The target was human properdin, a positive regulator of the alternative complement pathway. The site was a stretch of strands bearing exposed leucine and aromatic side chains, bordered by more polar loops.

Target sequence: MITEGAQAPRLLLPPLLLLLTLPATGSDPVLCFTQYEESSGKCKGLLGGGVSVEDCCLNTAFAYQKRSGGLCQPCRSPRWSLWSTWAPCSVTCSEGSQLRYRRCVGWNGQCSGKVAPGTLEWQLQACEDQQACP

Starting design, an 82-residue helical minibinder: SSDDSDALIKFIMKILLKLIDAIKKKGGDKSEVEEILEKVGNIVEKKFESDDPKELIISIFKFFKEIMKKYGIDPSFFDFFQ

Predicted structure:
Amino acid sequence: MITEGAQAPRLLLPPLLLLLTLPATGSDPVLCFTQYEESSGKCKGLLGGGVSVEDCCLNTAFAYQKRSGGLCQPCRSPRWSLWSTWAPCSVTCSEGSQLRYRRCVGWNGQCSGKVAPGTLEWQLQACEDQQACP
Amino acid sequence: SSDDSDALIKFIMKILLKLIDAIKKKGGDKSEVEEILEKVGNIVEKKFESDDPKELIISIFKFFKEIMKKYGIDPSFFDFFQ
């Protein structure tokens, strides 16, 4: 004998709310580009948006940005960028500090030190000896 | 594009350098400074790749305020940048 012990009279979540909460298969959509310019770090040759990074990076020569004006990442294996120029010393006289950074640039892998793409690495050092403050 | 992101990072660096100097004056050691740098880098990575760069600025200043409280740095610190 089949017993009807439980009922579910409650409405399910609205379809719109379910759509808003469901993650896309793969990853968040990106802007996909046909070229990464290594010398400038710029993405070139916009194909379009609304694609996953995995789909964009099926071609390892491609590149992506997560949003317009964001960091351009090539689909190639990750490598550290060149170091930025040093930021100016924190002070104009006596001892201070200066800072520079580099980025792990690429996709689907790690830079040296087991660092994920997009991560910044810092270098902090004392400024070279400046004049004593008056 | 990448120019905008570099300018924002350089702005953050200016503030961070002044904060590091203040931390050292309050007795912060190298290990504590390195931990702060790592956390700033994590915030920049996470929030810069989001849809709203204002979230990065808000998150960074919130973190800086937490650090200032931890080390007893006077809130007038931010007057230096106004």
């Amino acid at each position: 004998m089949i017993t009807e012990g439980a009922q579910a009279p409650r409405l399910l979540l609205p379809p719109l709310l379910l759509l808003l909460t469901l993650p896309a298969t793969g990853s968040d959509p990106v802007l996909c580009f046909t070229q990464y310019e290594e010398s400038s770090g710029k993405c070139k040759g916009l194909l379009g948006g609304g694609v996953s990074v995995e789909d964009c990076c099926l071609n390892t020569a491609f590149a992506y940005q997560k949003r317009s004006g964001g960091l351009c990442q090539p689909c190639r294996s990750p490598r550290w960028s060149l170091w930025s120029t040093w930021a100016p010393c924190s002070v104009t006289c006596s001892e201070g500090s200066q800072l520079r950074y580099r980025r792990c640039v690429g996709w689907n892998g790690q830079c040296s030190g087991k660092v994920a793409p997009g991560t910044l690495e810092w270098q902090l050092q004392a400024c070279e000896d400046q004049q004593a403050c008056p | 594009s990448s120019d905008d992101s570099d300018a924002l990072i350089k702005f953050i660096m200016k503030i961070l350098l002044k904060l590091i100097d203040a931390i050292k004056k309050k007795g912060g050691d190298k290990s504590e400074v390195e931990e702060i740098l790592e956390k700033v880098g994590n915030i920049v990575e996470k929030k810069f790749e989001s849809d709203d760069p204002k979230e990065l600025i808000i998150s960074i200043f919130k973190f800086f305020k937490e650090i200032m409280k931890k080390y007893g740095i006077d809130p007038s610190f931010f007057d230096f940048f106004q």

The binder's first helix lay across target S97, Q98, L99 and Y101, its second covered target L120, W122 and L124, and the following loop reached target K66, R67 and L71. All structures were computed, and every effect on binding was judged from the predicted interface rather than measured. Mutations always refer to the binder.

## Trial 1: L17E, D21G, E45D, E49K

In the starting design, L17 rested on target S97, Q98 and L99, and D21 hydrogen-bonded to target S90. E45 and E49 touched target G118 and K66, respectively. The variant was predicted to bind far worse. It could not be placed reliably, leaving no contacts to interpret, though burying a charge beside target L99 was plausibly costly.

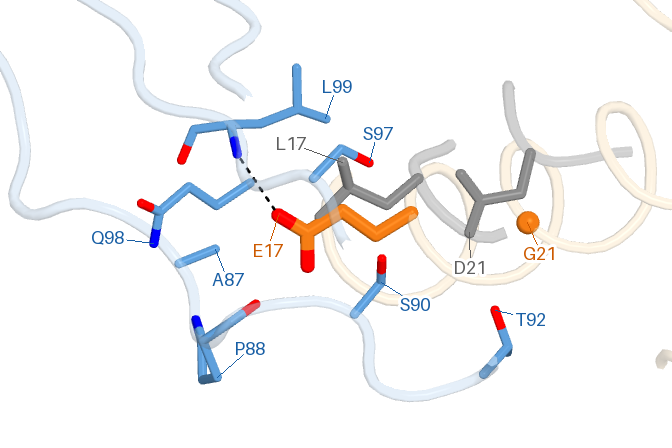
L17E and D21G near target S90, S97 and L99, with old side chains gray, new ones orange and target residues blue. Each close-up shows one of several predicted models, with close polar atoms joined by dashes; the discussion ignores those that don't recur across predictions.

## Trial 2: K18T, L37W, D51W

K18 hydrogen-bonded to the backbone of target S90, L37 sat against target L99, W122 and L124, and D51 grazed target R67. This combination badly underperformed the start in silico, and no dependable bound structure emerged. Tryptophan may have been too bulky at position 37, although the mutations were not tested separately.

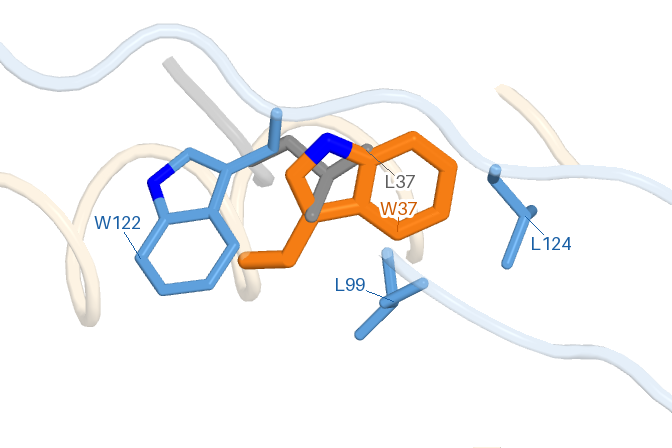
L37W beside target L99, W122 and L124.

## Trial 3: I9M, L16I, E38Q

I9 lay on target Y101 and L16 on target L99, while E38 had no lasting contact. Together the mutations were predicted to boost binding, and this design became the running best. M9 and I16 kept those partners and both reached target W122, while Q38 stayed unengaged. Binder K10 and E45 gained hydrogen bonds to the backbones of target W86 and L120. Fuller hydrophobic coverage of the tryptophan probably helped.

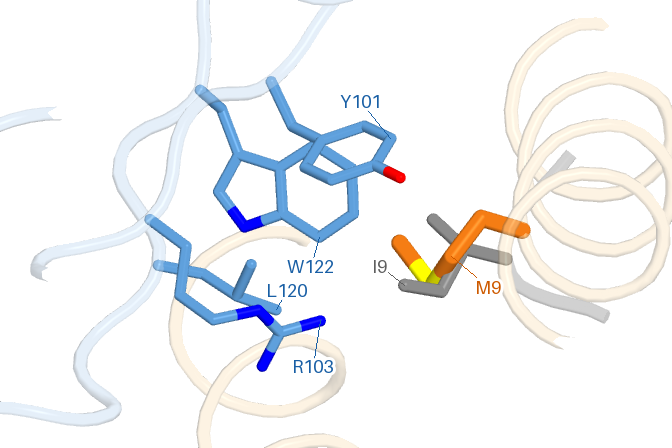
I9M with target Y101 and W122.

## Trial 4: D21E, V44A, E45R, E49Q

D21 hydrogen-bonded to target S90, V44 and E45 both met target L120, and E49 formed a salt bridge with target K66. The variant was predicted to bind about as well as the running best, which was kept. E21 preserved its hydrogen bond, A44 still touched target L120, and R45 lay on target G118 and T119. Q49 exchanged the salt bridge for a hydrogen bond through its own backbone. These replacement contacts may have offset the losses.

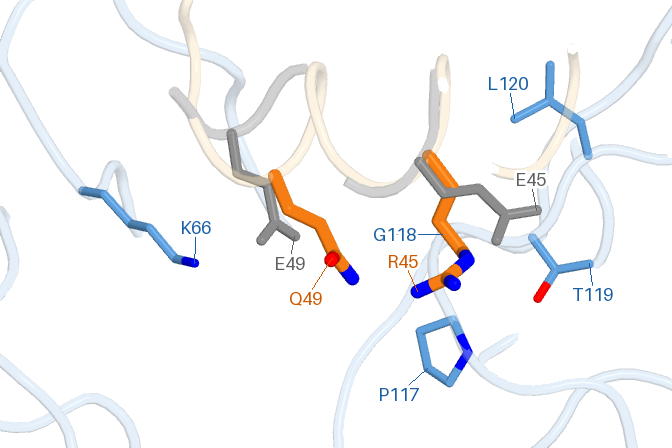
E45R and E49Q near target K66, G118 and T119.

## Trial 5: D6L, M13L, V33I, E45S

M13 nestled among target A87, L99, R100, Y101 and W122, and E45 lay along target T119 and L120. D6 and V33 only brushed target Y101 and L124, respectively. The result was expected to be a weaker binder. L13 no longer reached target R100, S45 bonded to the backbone of target G118 instead of L120, and binder M9 lost target W122. Branched leucine may have fitted less well than flexible methionine, though it was not tested alone.

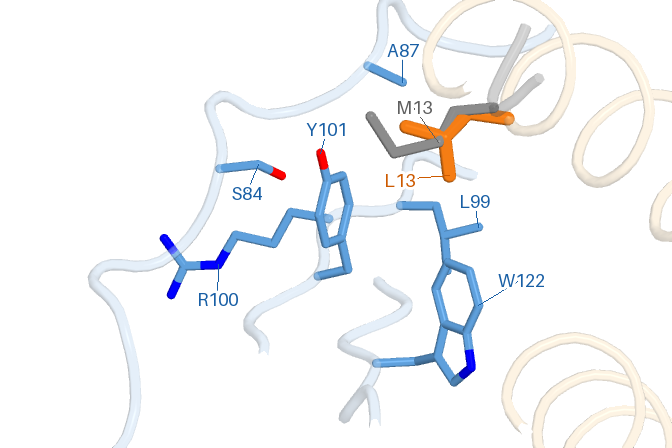
M13L among target A87, L99, R100, Y101 and W122.

## Trial 6: S1Y, I16P, L37M, E45R

I16 and L37 both covered target L99 and W122, E45 contacted target T119 and L120, and S1 skimmed target G69. The mutations were predicted to diminish binding sharply, with no trustworthy placement on the target. Proline was the likeliest cause, since it lacks the backbone hydrogen-bond donor that a helix needs and could have distorted the first helix.

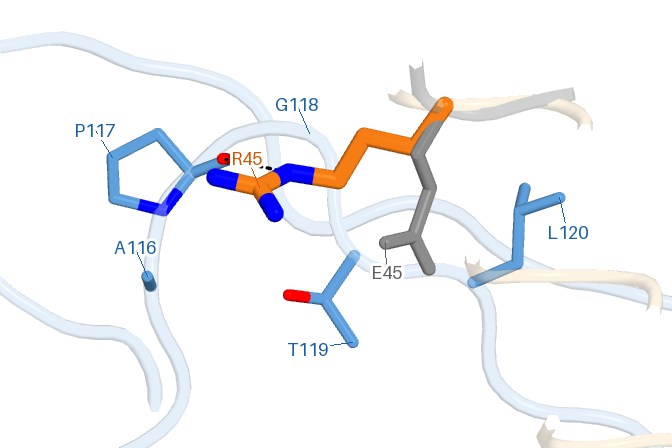
E45R next to target G118, T119 and L120.

## Trial 7: D3N, L37F, E45F

L37 touched target L99, W122 and L124, and its backbone hydrogen-bonded to that tryptophan. E45 bonded to the backbone of target L120, while D3 had no consistent partner. In silico, the variant underperformed by a wide margin. F37 lost target L124 and the hydrogen bond, and F45 touched only target G118. Binder I20 and D21 also lost target L124 and S90, suggesting that a ring at position 37 had pushed the first helix out of place.

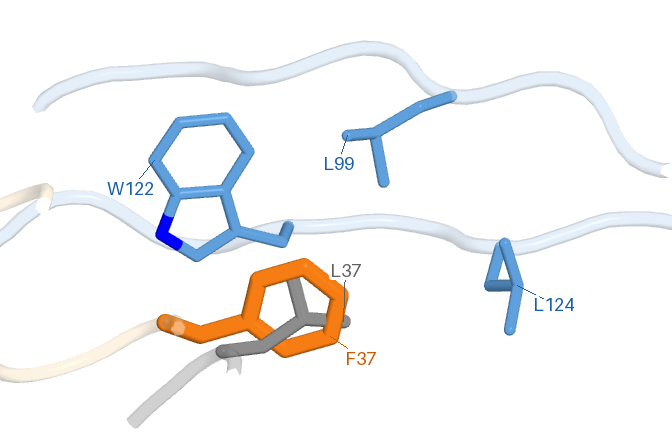
L37F with target L99, W122 and L124.

## Trial 8: E45Y, F48E, D51W

E45 lay against target T119 and L120, F48 lightly touched target R67, L71 and R103, and D51 leaned on target R67. Predicted binding was essentially unchanged, so the running best stood. Y45 shifted to target G118, E48 met target L71, and W51 only grazed target R67. These peripheral positions probably had room for very different side chains.

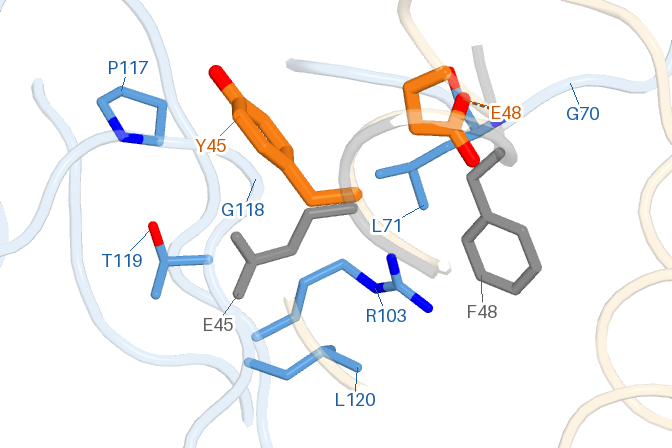
E45Y and F48E near target L71, R103 and G118.

## Trial 9: I15L, L37V, G41M, F48L

L37 spanned target L99, W122 and L124, whereas G41 scarcely reached target L120 and W122. F48 sat loosely near target L71, and I15 made no regular contact. The variant outperformed the running best in silico and replaced it.

M41 now pressed against target L99, L120 and W122, the smaller V37 kept only the tryptophan, and L48 settled on target L71. L15 stayed off the interface. Binder E34 and Q38 picked up target W122 and binder E49 bonded to target Q73, although binder M9 and K10 lost target W122 and T85. Methionine probably filled space left empty by glycine, perhaps with valine making room, but no mutation could be credited alone.

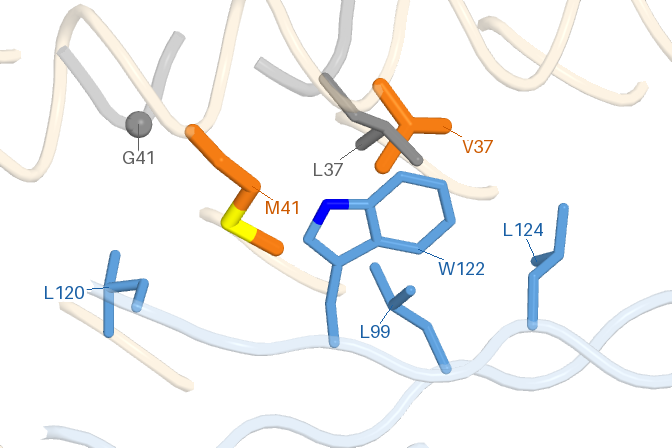
L37V and G41M beside target L99, L120, W122 and L124.

## Trial 10: L17F, I20L, L48A, D51G

L17 covered target S97 through L99, I20 touched target L124, L48 touched target L71, and D51 formed a salt bridge with target R67. This design was expected to be a much weaker binder than the new running best. F17 moved toward target A87 and S90, giving up target L99, and L20 lost its contact. A48 and G51 made only glancing contacts. The loss of several nonpolar contacts at once was a likely cause.

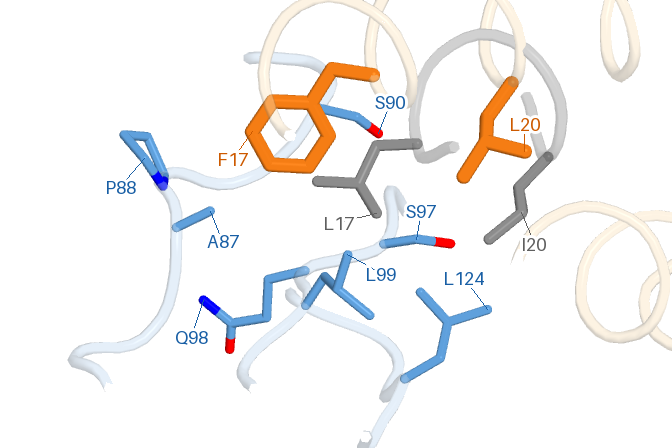
L17F and I20L with target A87, S90, L99 and L124.

## Trial 11: I16W, E34R, E45D, S50N

I16 rested on target L99, E34 on target W122, and E45 on target T119 and L120. The backbone of S50 hydrogen-bonded to target R67. The variant was predicted to bind much worse, and its position on the target was uncertain. Tryptophan at position 16 may have crowded the center of the interface, but there were no reliable contacts to confirm this.

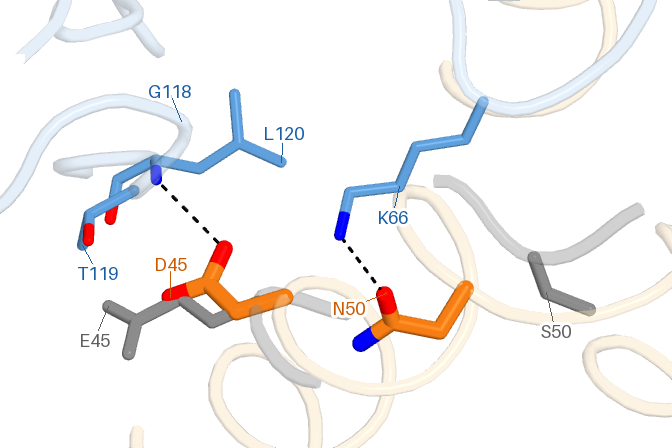
E45D and S50N near target K66, T119 and L120.

## Trial 12: E34K, N42D, E45A, D51G

E34 touched target W122, E45 bonded to the backbone of target L120, and D51 paired with target R67. N42 had no stable partner. The variant performed on a par with the running best in silico and was not adopted. K34 still lay on target W122 and A45 on target L120, while G51 merely brushed target G70. The acidic groups at positions 34, 45 and 51 therefore seemed dispensable.

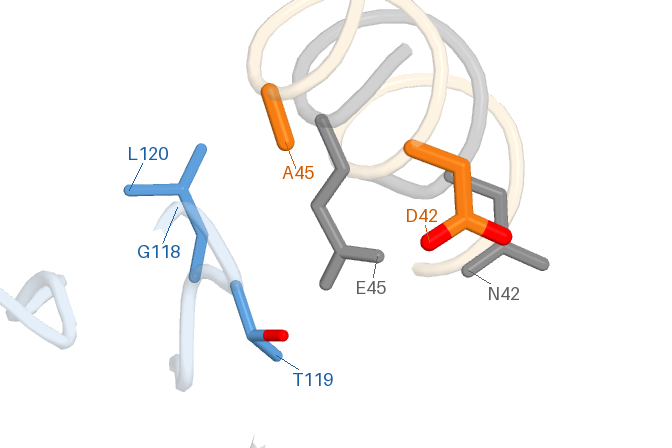
E45A and N42D with target G118, T119 and L120.

## Trial 13: L17H, K24R, V44M, E45M

L17 lay across target S97 through L99, K24 hydrogen-bonded to target S97, and V44 and E45 met target L120. These mutations were predicted to diminish binding. H17 left target L99 and bonded to the backbones of target P88 and S97, while R24 lost its hydrogen bond. Both new methionines kept target L120, but binder M13 also lost target L99. The new polar contacts apparently did not make up for uncovering that leucine.

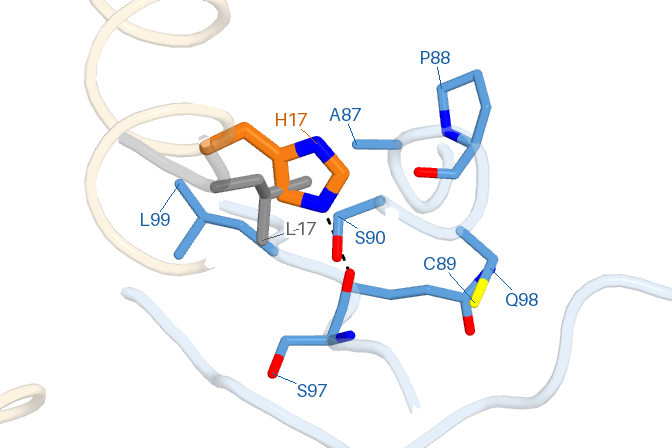
L17H among target P88, S90, S97 and L99.

## Trial 14: L17M, D21E, V33M, D52R

L17 contacted target S97, Q98 and L99. The others were marginal, with D21 near target V91 and T92, V33 near target L124 and D52 near target R67. The design was expected to be an equally strong binder, and the running best remained. M17 retained leucine's partners and added target S90 and L124, and E21 hydrogen-bonded to target S90. Binder K24 and M41, however, lost target S97 and L99. A flexible, nonpolar chain seemed an adequate substitute at position 17.

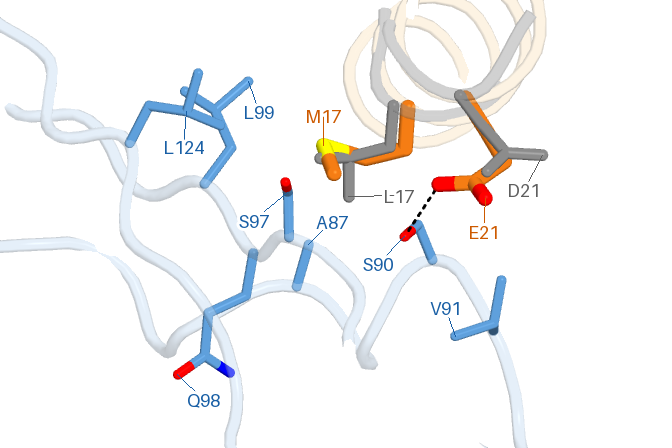
L17M and D21E beside target S90, V91, L99 and L124.

## Trial 15: E45G, D51G, P53L, F77V

E45 engaged target T119 and L120, D51 paired with target R67, and P53 skimmed the same arginine. F77 was off the interface. The variant was predicted to bind no better or worse and was set aside. Both glycines kept only faint contacts, and L53 and V77 had no persistent ones. The polar interactions of E45 and D51 probably added little because water competes well at an exposed rim.

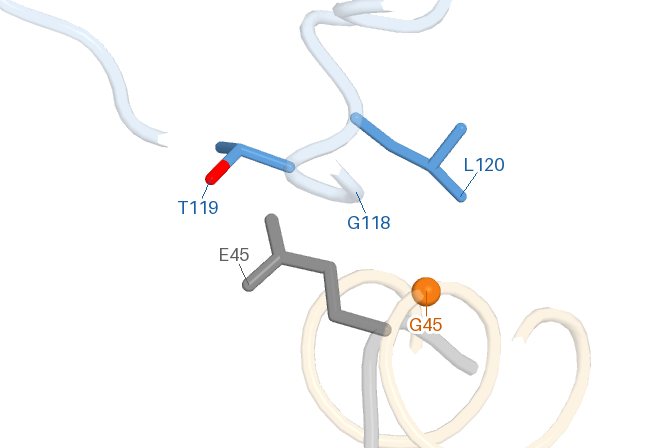
E45G next to target G118, T119 and L120.

## Trial 16: S5E, I36V, D51G

S5 grazed target L71, I36 had no regular contact, and D51 held target R67 through both side chain and backbone. In silico the variant roughly matched the running best, which stayed in place. G51 kept the backbone hydrogen bond, while E5 and V36 added nothing new. The salt bridges to target R67 and, from binder D3, to target K42 both disappeared, suggesting that neither was essential.

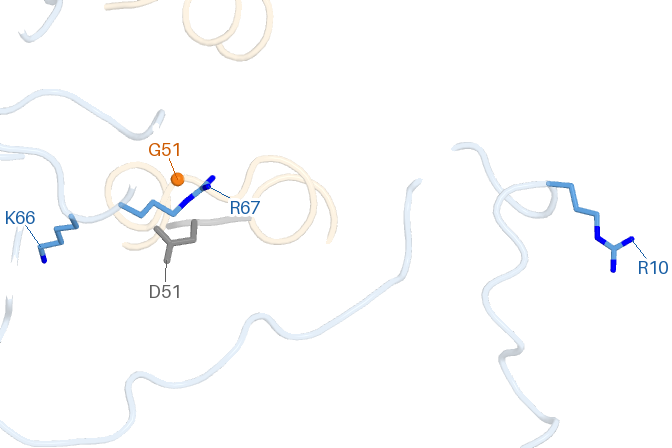
D51G near target K66 and R67.

## Trial 17: L17Y, E34Q, D52N

L17 sat on target S97 through L99, E34 touched target W122, and D52 just reached target R67. The mutations were predicted to diminish binding greatly. Y17 hydrogen-bonded to the backbones of target P88, C89, S90 and S97 but abandoned target L99. Q34 kept the tryptophan contact, while binder I20 lost target L124. As with phenylalanine and histidine, the ring lay toward the neighboring target loop, probably at the expense of hydrophobic packing.

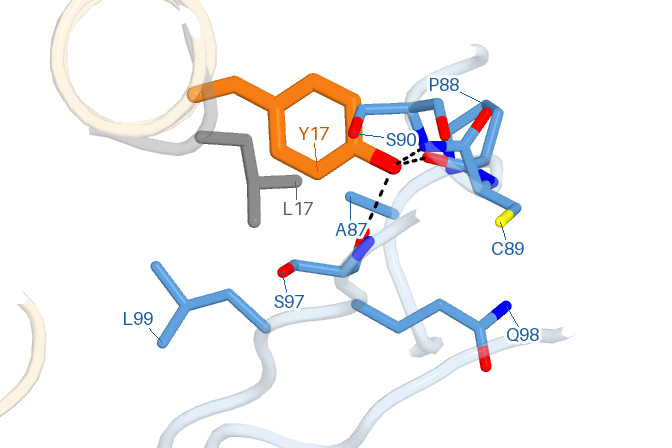
L17Y with target P88, C89, S90, S97 and L99.

## The final design

The overall best came from trial 9 and was predicted to bind far better than the start. It carried I9M, L16I and E38Q from trial 3, plus I15L, L37V, G41M and F48L.

Final sequence: SSDDSDALMKFIMKLILKLIDAIKKKGGDKSEVEEIVQKVMNIVEKKLESDDPKELIISIFKFFKEIMKKYGIDPSFFDFFQ

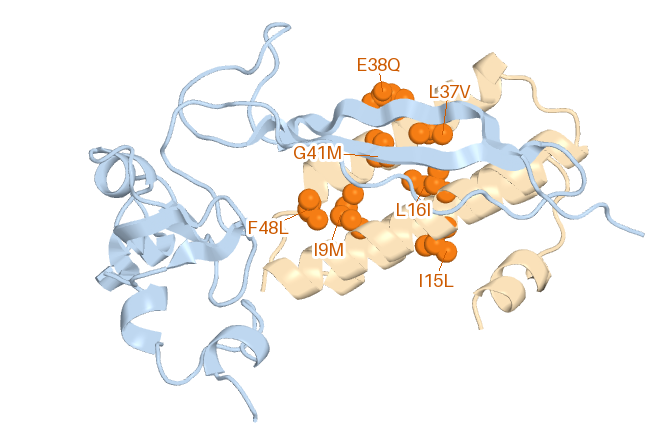
The final complex, with the target pale blue, the binder pale orange and side chains that differ from the start as orange spheres.

## What the target wants from a binder

The predictions favored close aliphatic packing over target L99, Y101, L120, W122 and L124. On the binder's first helix, this meant methionine at 9 and 13, isoleucine at 16 and 20, and leucine or methionine at 17. On the second, it meant a compact valine at 37 with a long methionine at 41, supported by Q38 hydrogen-bonding to target W122. In the binder's loop, L48 covered target L71. Because mutations came in groups, these individual preferences were inferred.

The rim was more forgiving. Designs with glycine, alanine, arginine or tyrosine at binder position 45, or glycine or tryptophan at 51, could retain their predicted binding. The predictions disfavored designs with a ring or negative charge at 17, an aromatic residue at 37, or proline or tryptophan at 16. They also favored keeping target L99 covered over gaining hydrogen bonds to the loop beside it.